Client: The site on my target, an ACB domain-containing protein from Basidiomycota, mixes aromatic and small hydrophobic side chains with amides and charges along its helices. How can a nanobody cover the greasy parts while satisfying the polar ones?

The target is: MRYTSAQFDKAVATVGQLPKDGPVKPSQPDQLVFYGLYKQATVGDVNTSRPGMMDFVGKAKWDAWKNNEGLSSDDAKSKYVEAFLDILAKNDNEEGAKYKAEIEFA

The starting nanobody is: QGQLVESGGGLVQPGGSLRLSCADAGDPIRYHTMAWYRQAPGKERELVARITALGDIKYADFVKGRFTISRDNAKSTLYLQMNSLKPEDTAMYYCARGDPHFPGDVYWGQGTRVTVSA

The two are predicted to dock like this:
């Protein structure tokens, strides 16, 4: 199922505003997946050199972005929404159900 | 490019107004929490105003209705309208961009100087 740019915009905003102490808690690997798809969707293929010299976080971010090389903007947006909705589906809670509805009606 | 460039600072008399701008020509700001911070000589950097991607706004208590933060996502530009300026508003003003996926990662501009002096 393909998602719209408006649904992508809502999903990104929602991910960026998740309460720290709320029931929806993406793991660190989940956040890297979101980040990589976000960069592919908004910038396109990776266009920087891989960070070096003890920048472990920067390397992980770059690798997550690189992993999506070749995806179109529209495909990357749809995969982002799918990935977040999958997180929400795994943890059946009221807050997650609210986010799902807001994204689907966006 | 992903680099924030502030403009609009300057010298102004007490009671005057300035409008600060912060542009990012390389990356859209649409998805980011954006903020203005300031730092006066000898003081720590402090929040002035913050606006989320969903449009939720927070002001520091010292603003007291004098400043207005806004964003124009189509132009990828953040604004701070500063009215009724006081000498204690003298500081270097910084644009800040949060990362929606890594909340501890804040990208800073180089700043624009505001001086409020008779």

Consultant: We can compare each mutant with the parent sequence, meaning the best design up to that point. The structures and binding effects are all computed estimates that only experiments could confirm. Numbering is sequential along each chain, with no antibody scheme.

Client: What does P100→Y/D105→E do in the binder's CDR3?

Consultant: P100 rests against target V12, and D105 forms a salt bridge with target K61. Predicted affinity decreases sharply. The mutant has no reliable binding mode, and this pair alone cannot show which mutation is responsible.

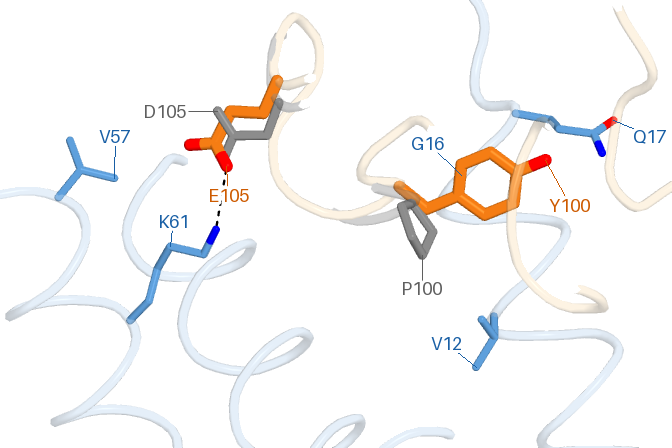
P100→Y/D105→E near target V12 and K61, with old side chains gray, new ones orange and target residues blue. Throughout, dashed lines are the polar contacts of just the one model drawn; the description keeps to bonds found in a majority of the models.

Client: And D99→E, in the same loop?

Consultant: D99 only grazes target Y35 and K61. Predicted affinity is essentially unchanged, so the parent sequence stays. The longer glutamate reaches Y35, but binder P100 loses target V12, perhaps an even trade.

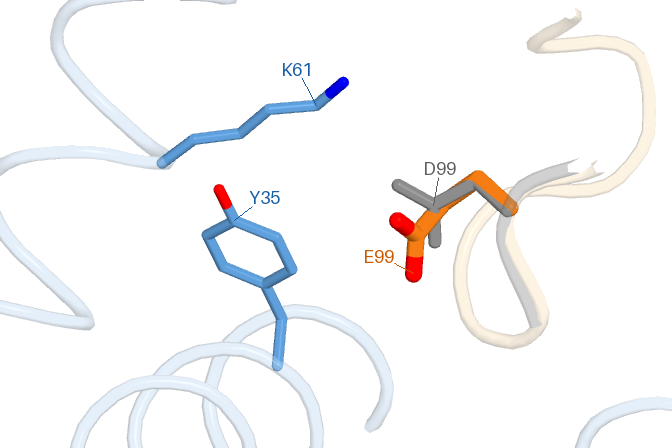
D99→E with target Y35 and K61.

Client: What about Y107→P, at the end of CDR3?

Consultant: Y107 has no lasting contact with the target. Predicted affinity is lower. Proline makes none either, so contacts don't explain this; its constrained backbone may disturb the base of the loop.

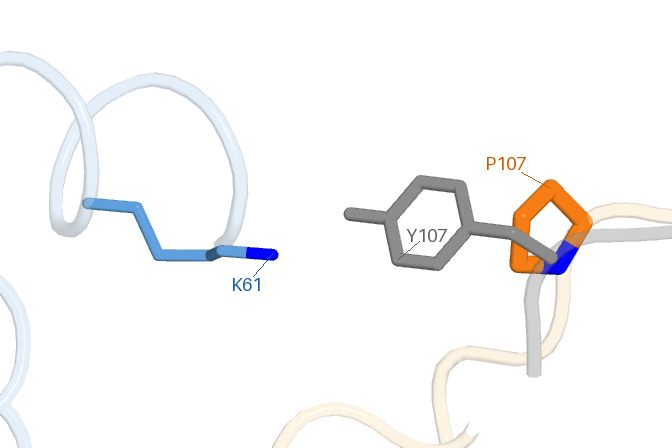
Y107→P with target K61.

Client: How does H101→F fare in CDR3?

Consultant: H101 nestles among target F34, Y35, Y38 and Y80, and hydrogen-bonds to Y80. Predicted affinity is far lower, with no dependable placement of the binder. Phenylalanine is aromatic but lacks ring nitrogens, which suggests that this pocket needs a polar partner.

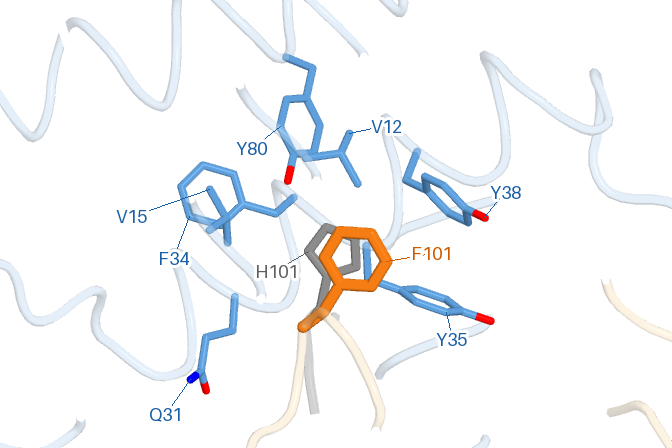
H101→F among target F34, Y35, Y38 and Y80.

Client: Suppose D105→E comes alone?

Consultant: D105 pairs with target K61. Predicted affinity increases, and this becomes the parent sequence. E105 keeps the salt bridge, and its extra methylene may let the charges meet more comfortably. That points to P100→Y as the likely problem in the earlier pair.

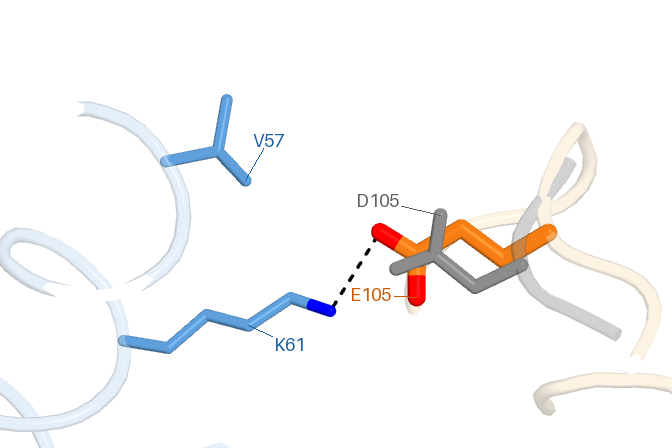
D105→E with target V57 and K61.

Client: With E105 in place, what does H101→F do?

Consultant: The histidine still occupies the aromatic pocket, bonded to target Y80. Again predicted affinity decreases steeply, and no convincing complex emerges. E105 apparently cannot compensate.

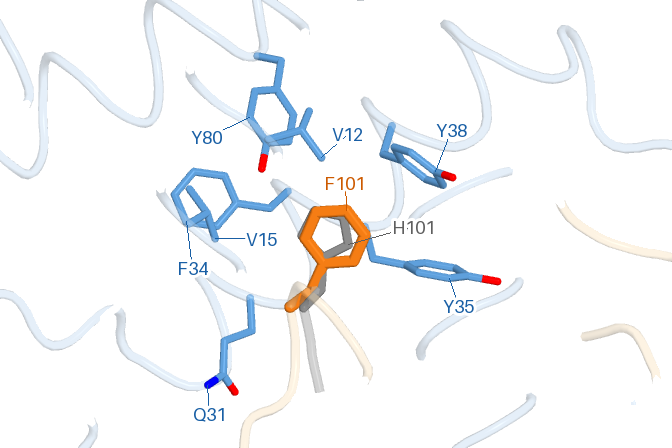
H101→F with target F34, Y35, Y38 and Y80.

Client: What about L54→V in CDR2?

Consultant: L54 touches target A13 and Q17, and its backbone hydrogen-bonds to Q17. Predicted affinity holds about level, so leucine stays. The shorter valine only brushes those residues, and binder T52 loses Q17. New contacts may offset this: binder P28 meets target T42, while binder H32 and H101 hydrogen-bond to target Y38 and Q31, respectively.

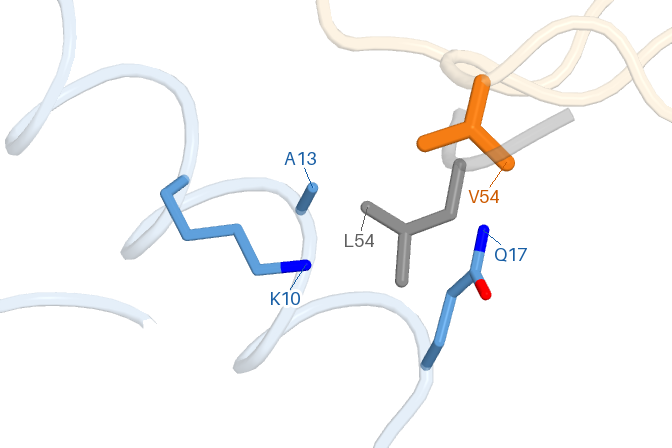
L54→V with target K10, A13 and Q17.

Client: And its neighbor, A53→L?

Consultant: A53 lies against target A13. This mutant's predicted affinity is lower. Leucine still touches A13, and binder H32 gains a bond to target Y38, but binder T52 separates from target Q17. The extra bulk probably displaces CDR2.

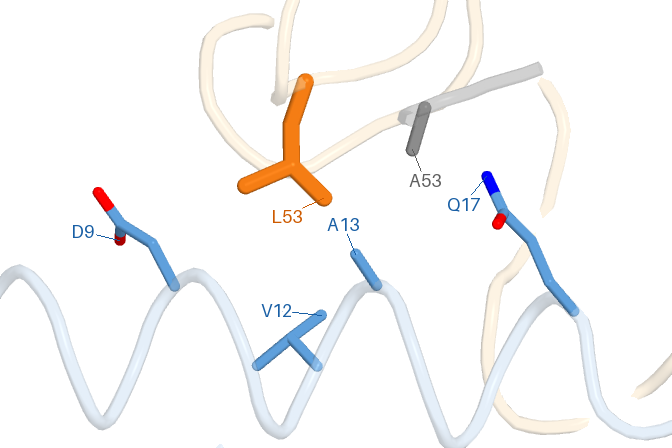
A53→L with target A13 and Q17.

Client: In CDR1, what happens with P28→A/Y31→L?

Consultant: P28 has no stable contact, while Y31 covers target F8, D9, V12 and Y38 and hydrogen-bonds to D9. Predicted affinity is higher, and both mutations join the parent sequence. L31 retains the packing on D9, V12 and Y38, A28 skims Y38, and binder H32 gains a hydrogen bond to it. The loop may settle better with smaller residues, though neither mutation can be credited separately.

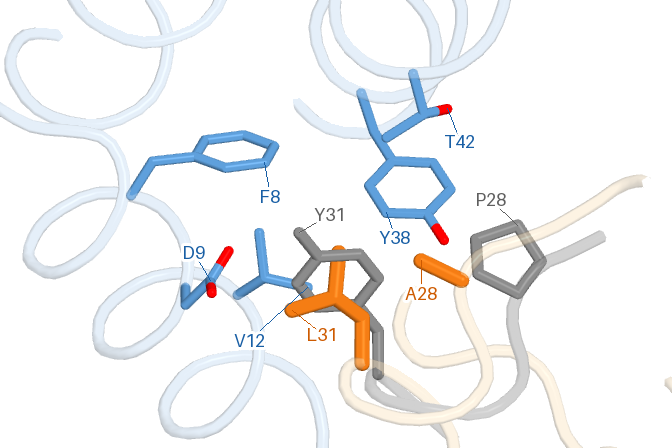
P28→A/Y31→L with target F8, D9, V12 and Y38.

Client: How about H101→Y?

Consultant: H101 supplies the pocket's hydrogen bond to target Y80. Predicted affinity decreases greatly, and the binder's position becomes uncertain. Tyrosine can hydrogen-bond too, but its hydroxyl lies farther out on a larger ring, so size and geometry likely matter.

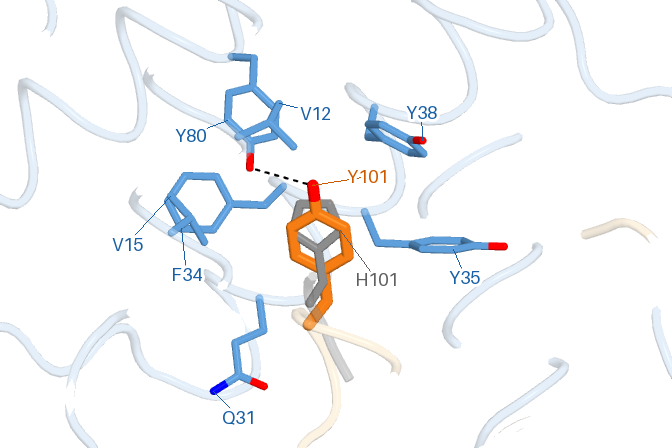
H101→Y among target F34, Y35, Y38 and Y80.

Client: And D99→E/G104→D in CDR3?

Consultant: Neither original residue consistently touches the target here. Predicted affinity is much the same, and neither mutation is kept. E99 meets target Y35, binder H101 and F102 pick up target Q31, and D104 finds no partner. Extra contacts need not add up to a gain.

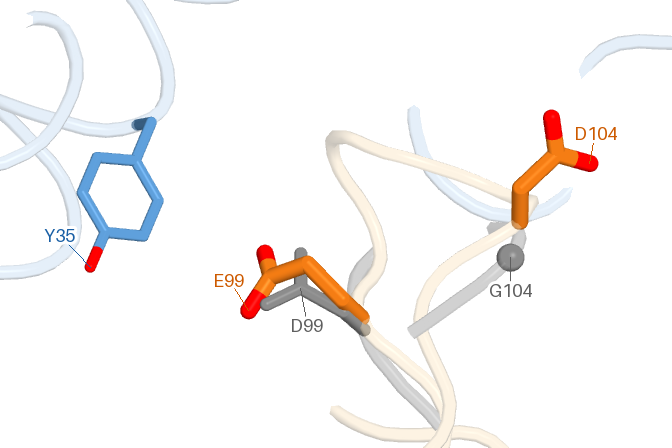
D99→E/G104→D with target Y35.

Client: What does A53→S/H101→F give?

Consultant: A53 contacts target A13, and H101 sits in the aromatic pocket. The result is much lower predicted affinity, without a trustworthy bound structure. H101→F does that alone, so serine's effect remains unknown.

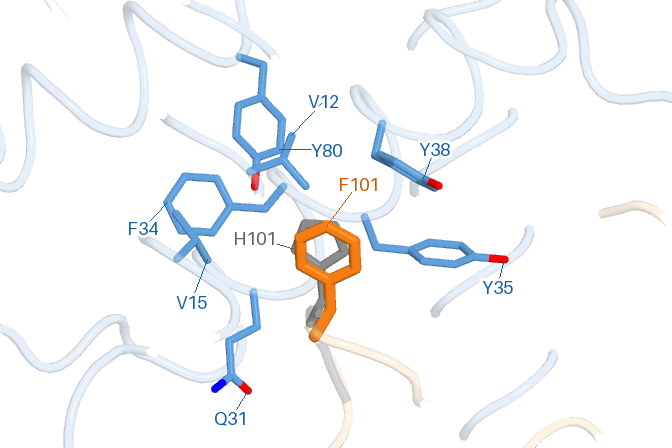
H101→F beside target F34, Y35, Y38 and Y80.

Client: What about an aliphatic residue there, H101→L?

Consultant: This replaces the ring lying among the target aromatics and bonding to Y80. Predicted affinity is far lower, with no well-defined complex. Since leucine fares like the larger rings, bulk alone seems an insufficient explanation. Histidine's combination of compactness, flatness and polarity is probably what fits.

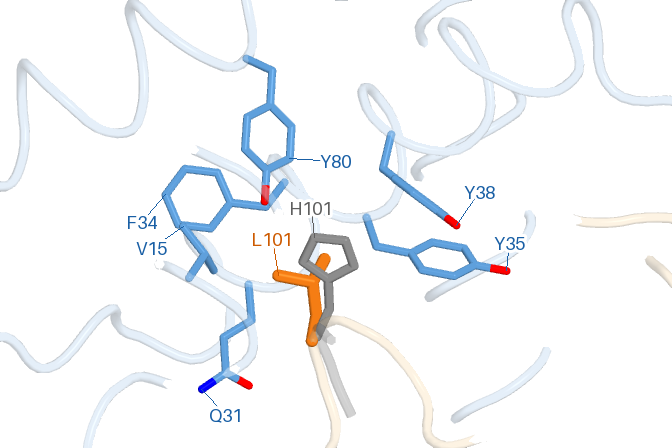
H101→L among target F34, Y35, Y38 and Y80.

Client: And P100→L, next door?

Consultant: P100 leans on target V12. Predicted affinity decreases. Leucine reaches both V12 and target Y38, but binder L31 and H32 lose Y38, and binder A53 loses target A13. A larger residue here may crowd out the other loops, which would also fit the tyrosine mutant.

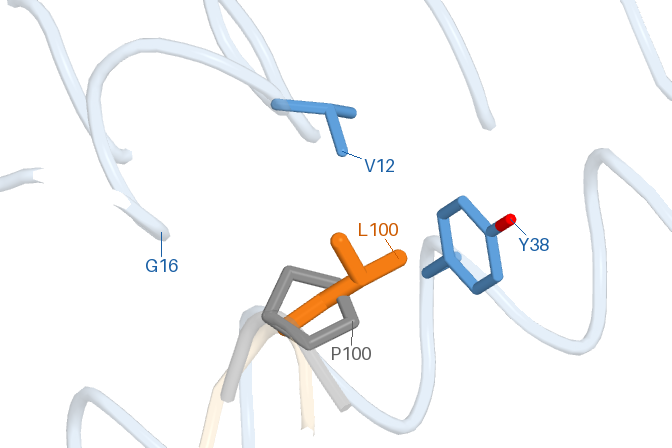
P100→L with target V12, G16 and Y38.

Client: How does A53→Y do?

Consultant: Alanine's methyl group meets target A13. There is a large decrease in predicted affinity. Tyrosine keeps that contact and bonds to the backbone of target D9, but binder L31 loses target V12 and binder T52 loses target Q17. As with leucine, there seems to be too little room.

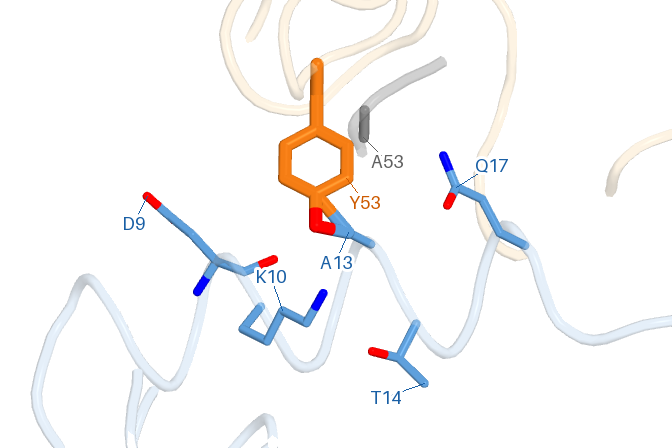
A53→Y with target D9, A13 and Q17.

Client: What about E105→Y?

Consultant: E105 holds the salt bridge to target K61. Predicted affinity is lower with tyrosine, which lies against target V57 instead. Binder D99 takes over the pairing with K61, but that apparently does not replace an acid at position 105.

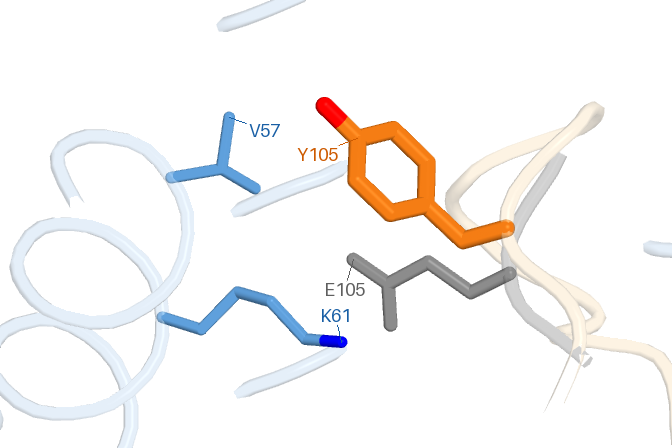
E105→Y with target V57 and K61.

Client: And F102→E in CDR3?

Consultant: F102 spreads across target L32, Y35 and K61. Predicted affinity decreases sharply. Glutamate forms a salt bridge with K61, but the ring's packing disappears, as does a hydrogen bond from binder D56 to target Q17. One charge pair probably cannot repay the lost hydrophobic burial.

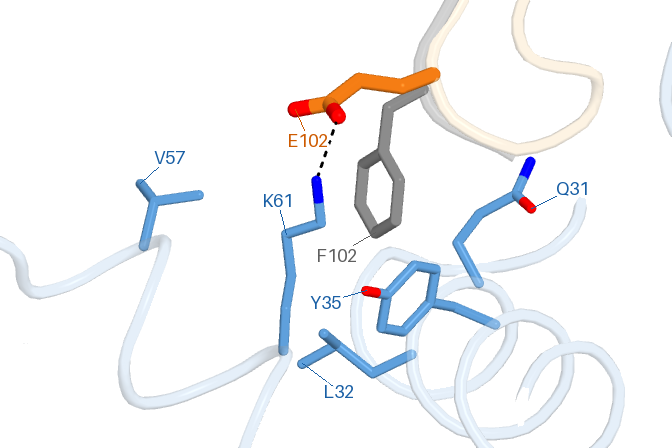
F102→E with target L32, Y35 and K61.

Client: What does T52→V do in CDR2?

Consultant: T52 both touches and hydrogen-bonds to target Q17. Predicted affinity increases, and V52 enters the parent sequence. Valine, similar in shape but without the hydroxyl, still rests against Q17. That glutamine now bonds to the backbone of binder A53 and lets go of binder L54 and D56, while binder F102 gains target Q31. The benefit may come from this rearrangement.

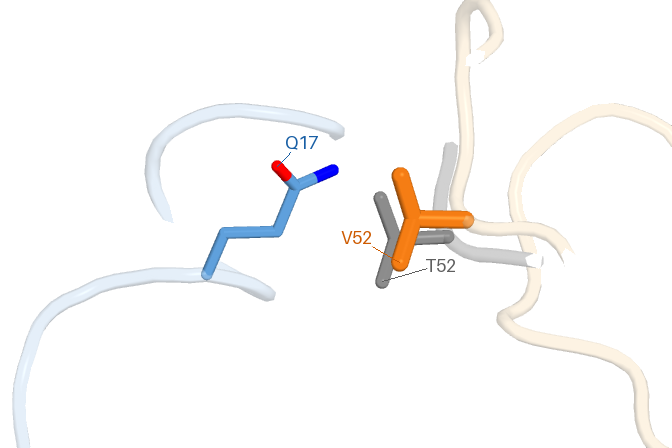
T52→V with target Q17.

Client: And D99→E on this parent sequence?

Consultant: D99 has no persistent target contact. Predicted affinity shows no clear change, so aspartate stays. E99 again reaches target Y35, and binder Q1 bonds to target K39, but both contacts seem peripheral.

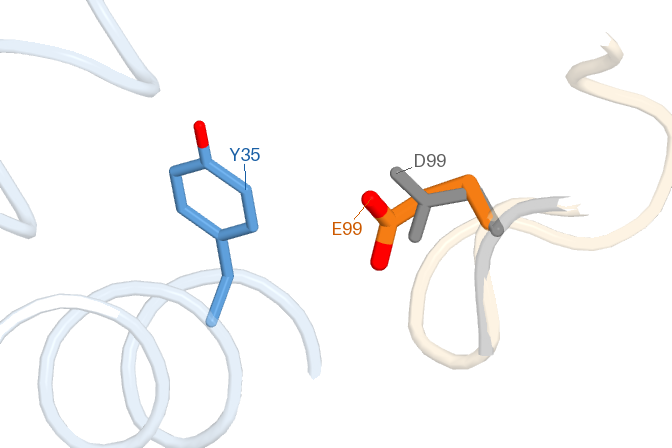
D99→E with target Y35.

Client: Which design comes out best overall?

Consultant: The one carrying P28→A/Y31→L/T52→V/D105→E, whose predicted affinity is far higher than the starting nanobody's and whose interface is modelled with confidence.

Its sequence is: QGQLVESGGGLVQPGGSLRLSCADAGDAIRLHTMAWYRQAPGKERELVARIVALGDIKYADFVKGRFTISRDNAKSTLYLQMNSLKPEDTAMYYCARGDPHFPGEVYWGQGTRVTVSA

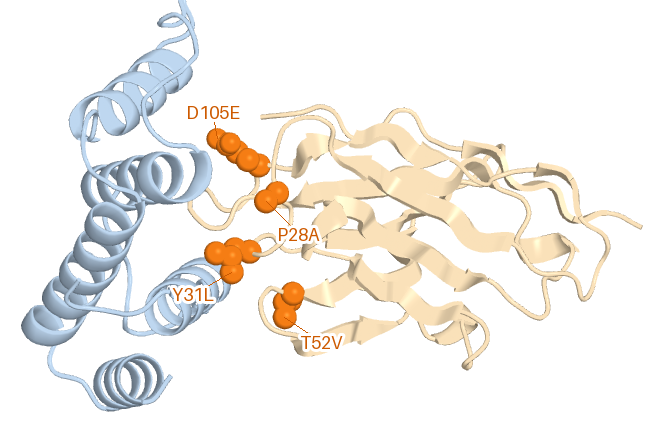
The final complex, with the target pale blue, the binder pale orange and side chains that differ from the start as orange spheres.

Client: So what does this target want from a binder?

Consultant: In CDR3, the predictions favor histidine at 101, bonded to target Y80 inside the aromatic pocket, and a hydrophobic ring at 102 over target Q31, L32, Y35 and K61. They also favor a compact proline at 100 against target V12, and an acid at 105 for K61, preferably glutamate.

In CDR1, they favor A28 and L31 as a pair, with L31 on target D9, V12 and Y38. Alongside, binder R30 forms a salt bridge with D9 and binder H32 bonds to Y38. In CDR2, they favor valine at 52 beside target Q17 and a small alanine at 53 against target A13, while leucine and valine fare similarly at 54.

They argue against bulk at binder positions 53 and 100, phenylalanine, tyrosine or leucine at 101, glutamate at 102, tyrosine at 105 and proline at 107. Lengthening the acid at 99 makes little difference. Judge any new contact by what it costs the neighboring loops.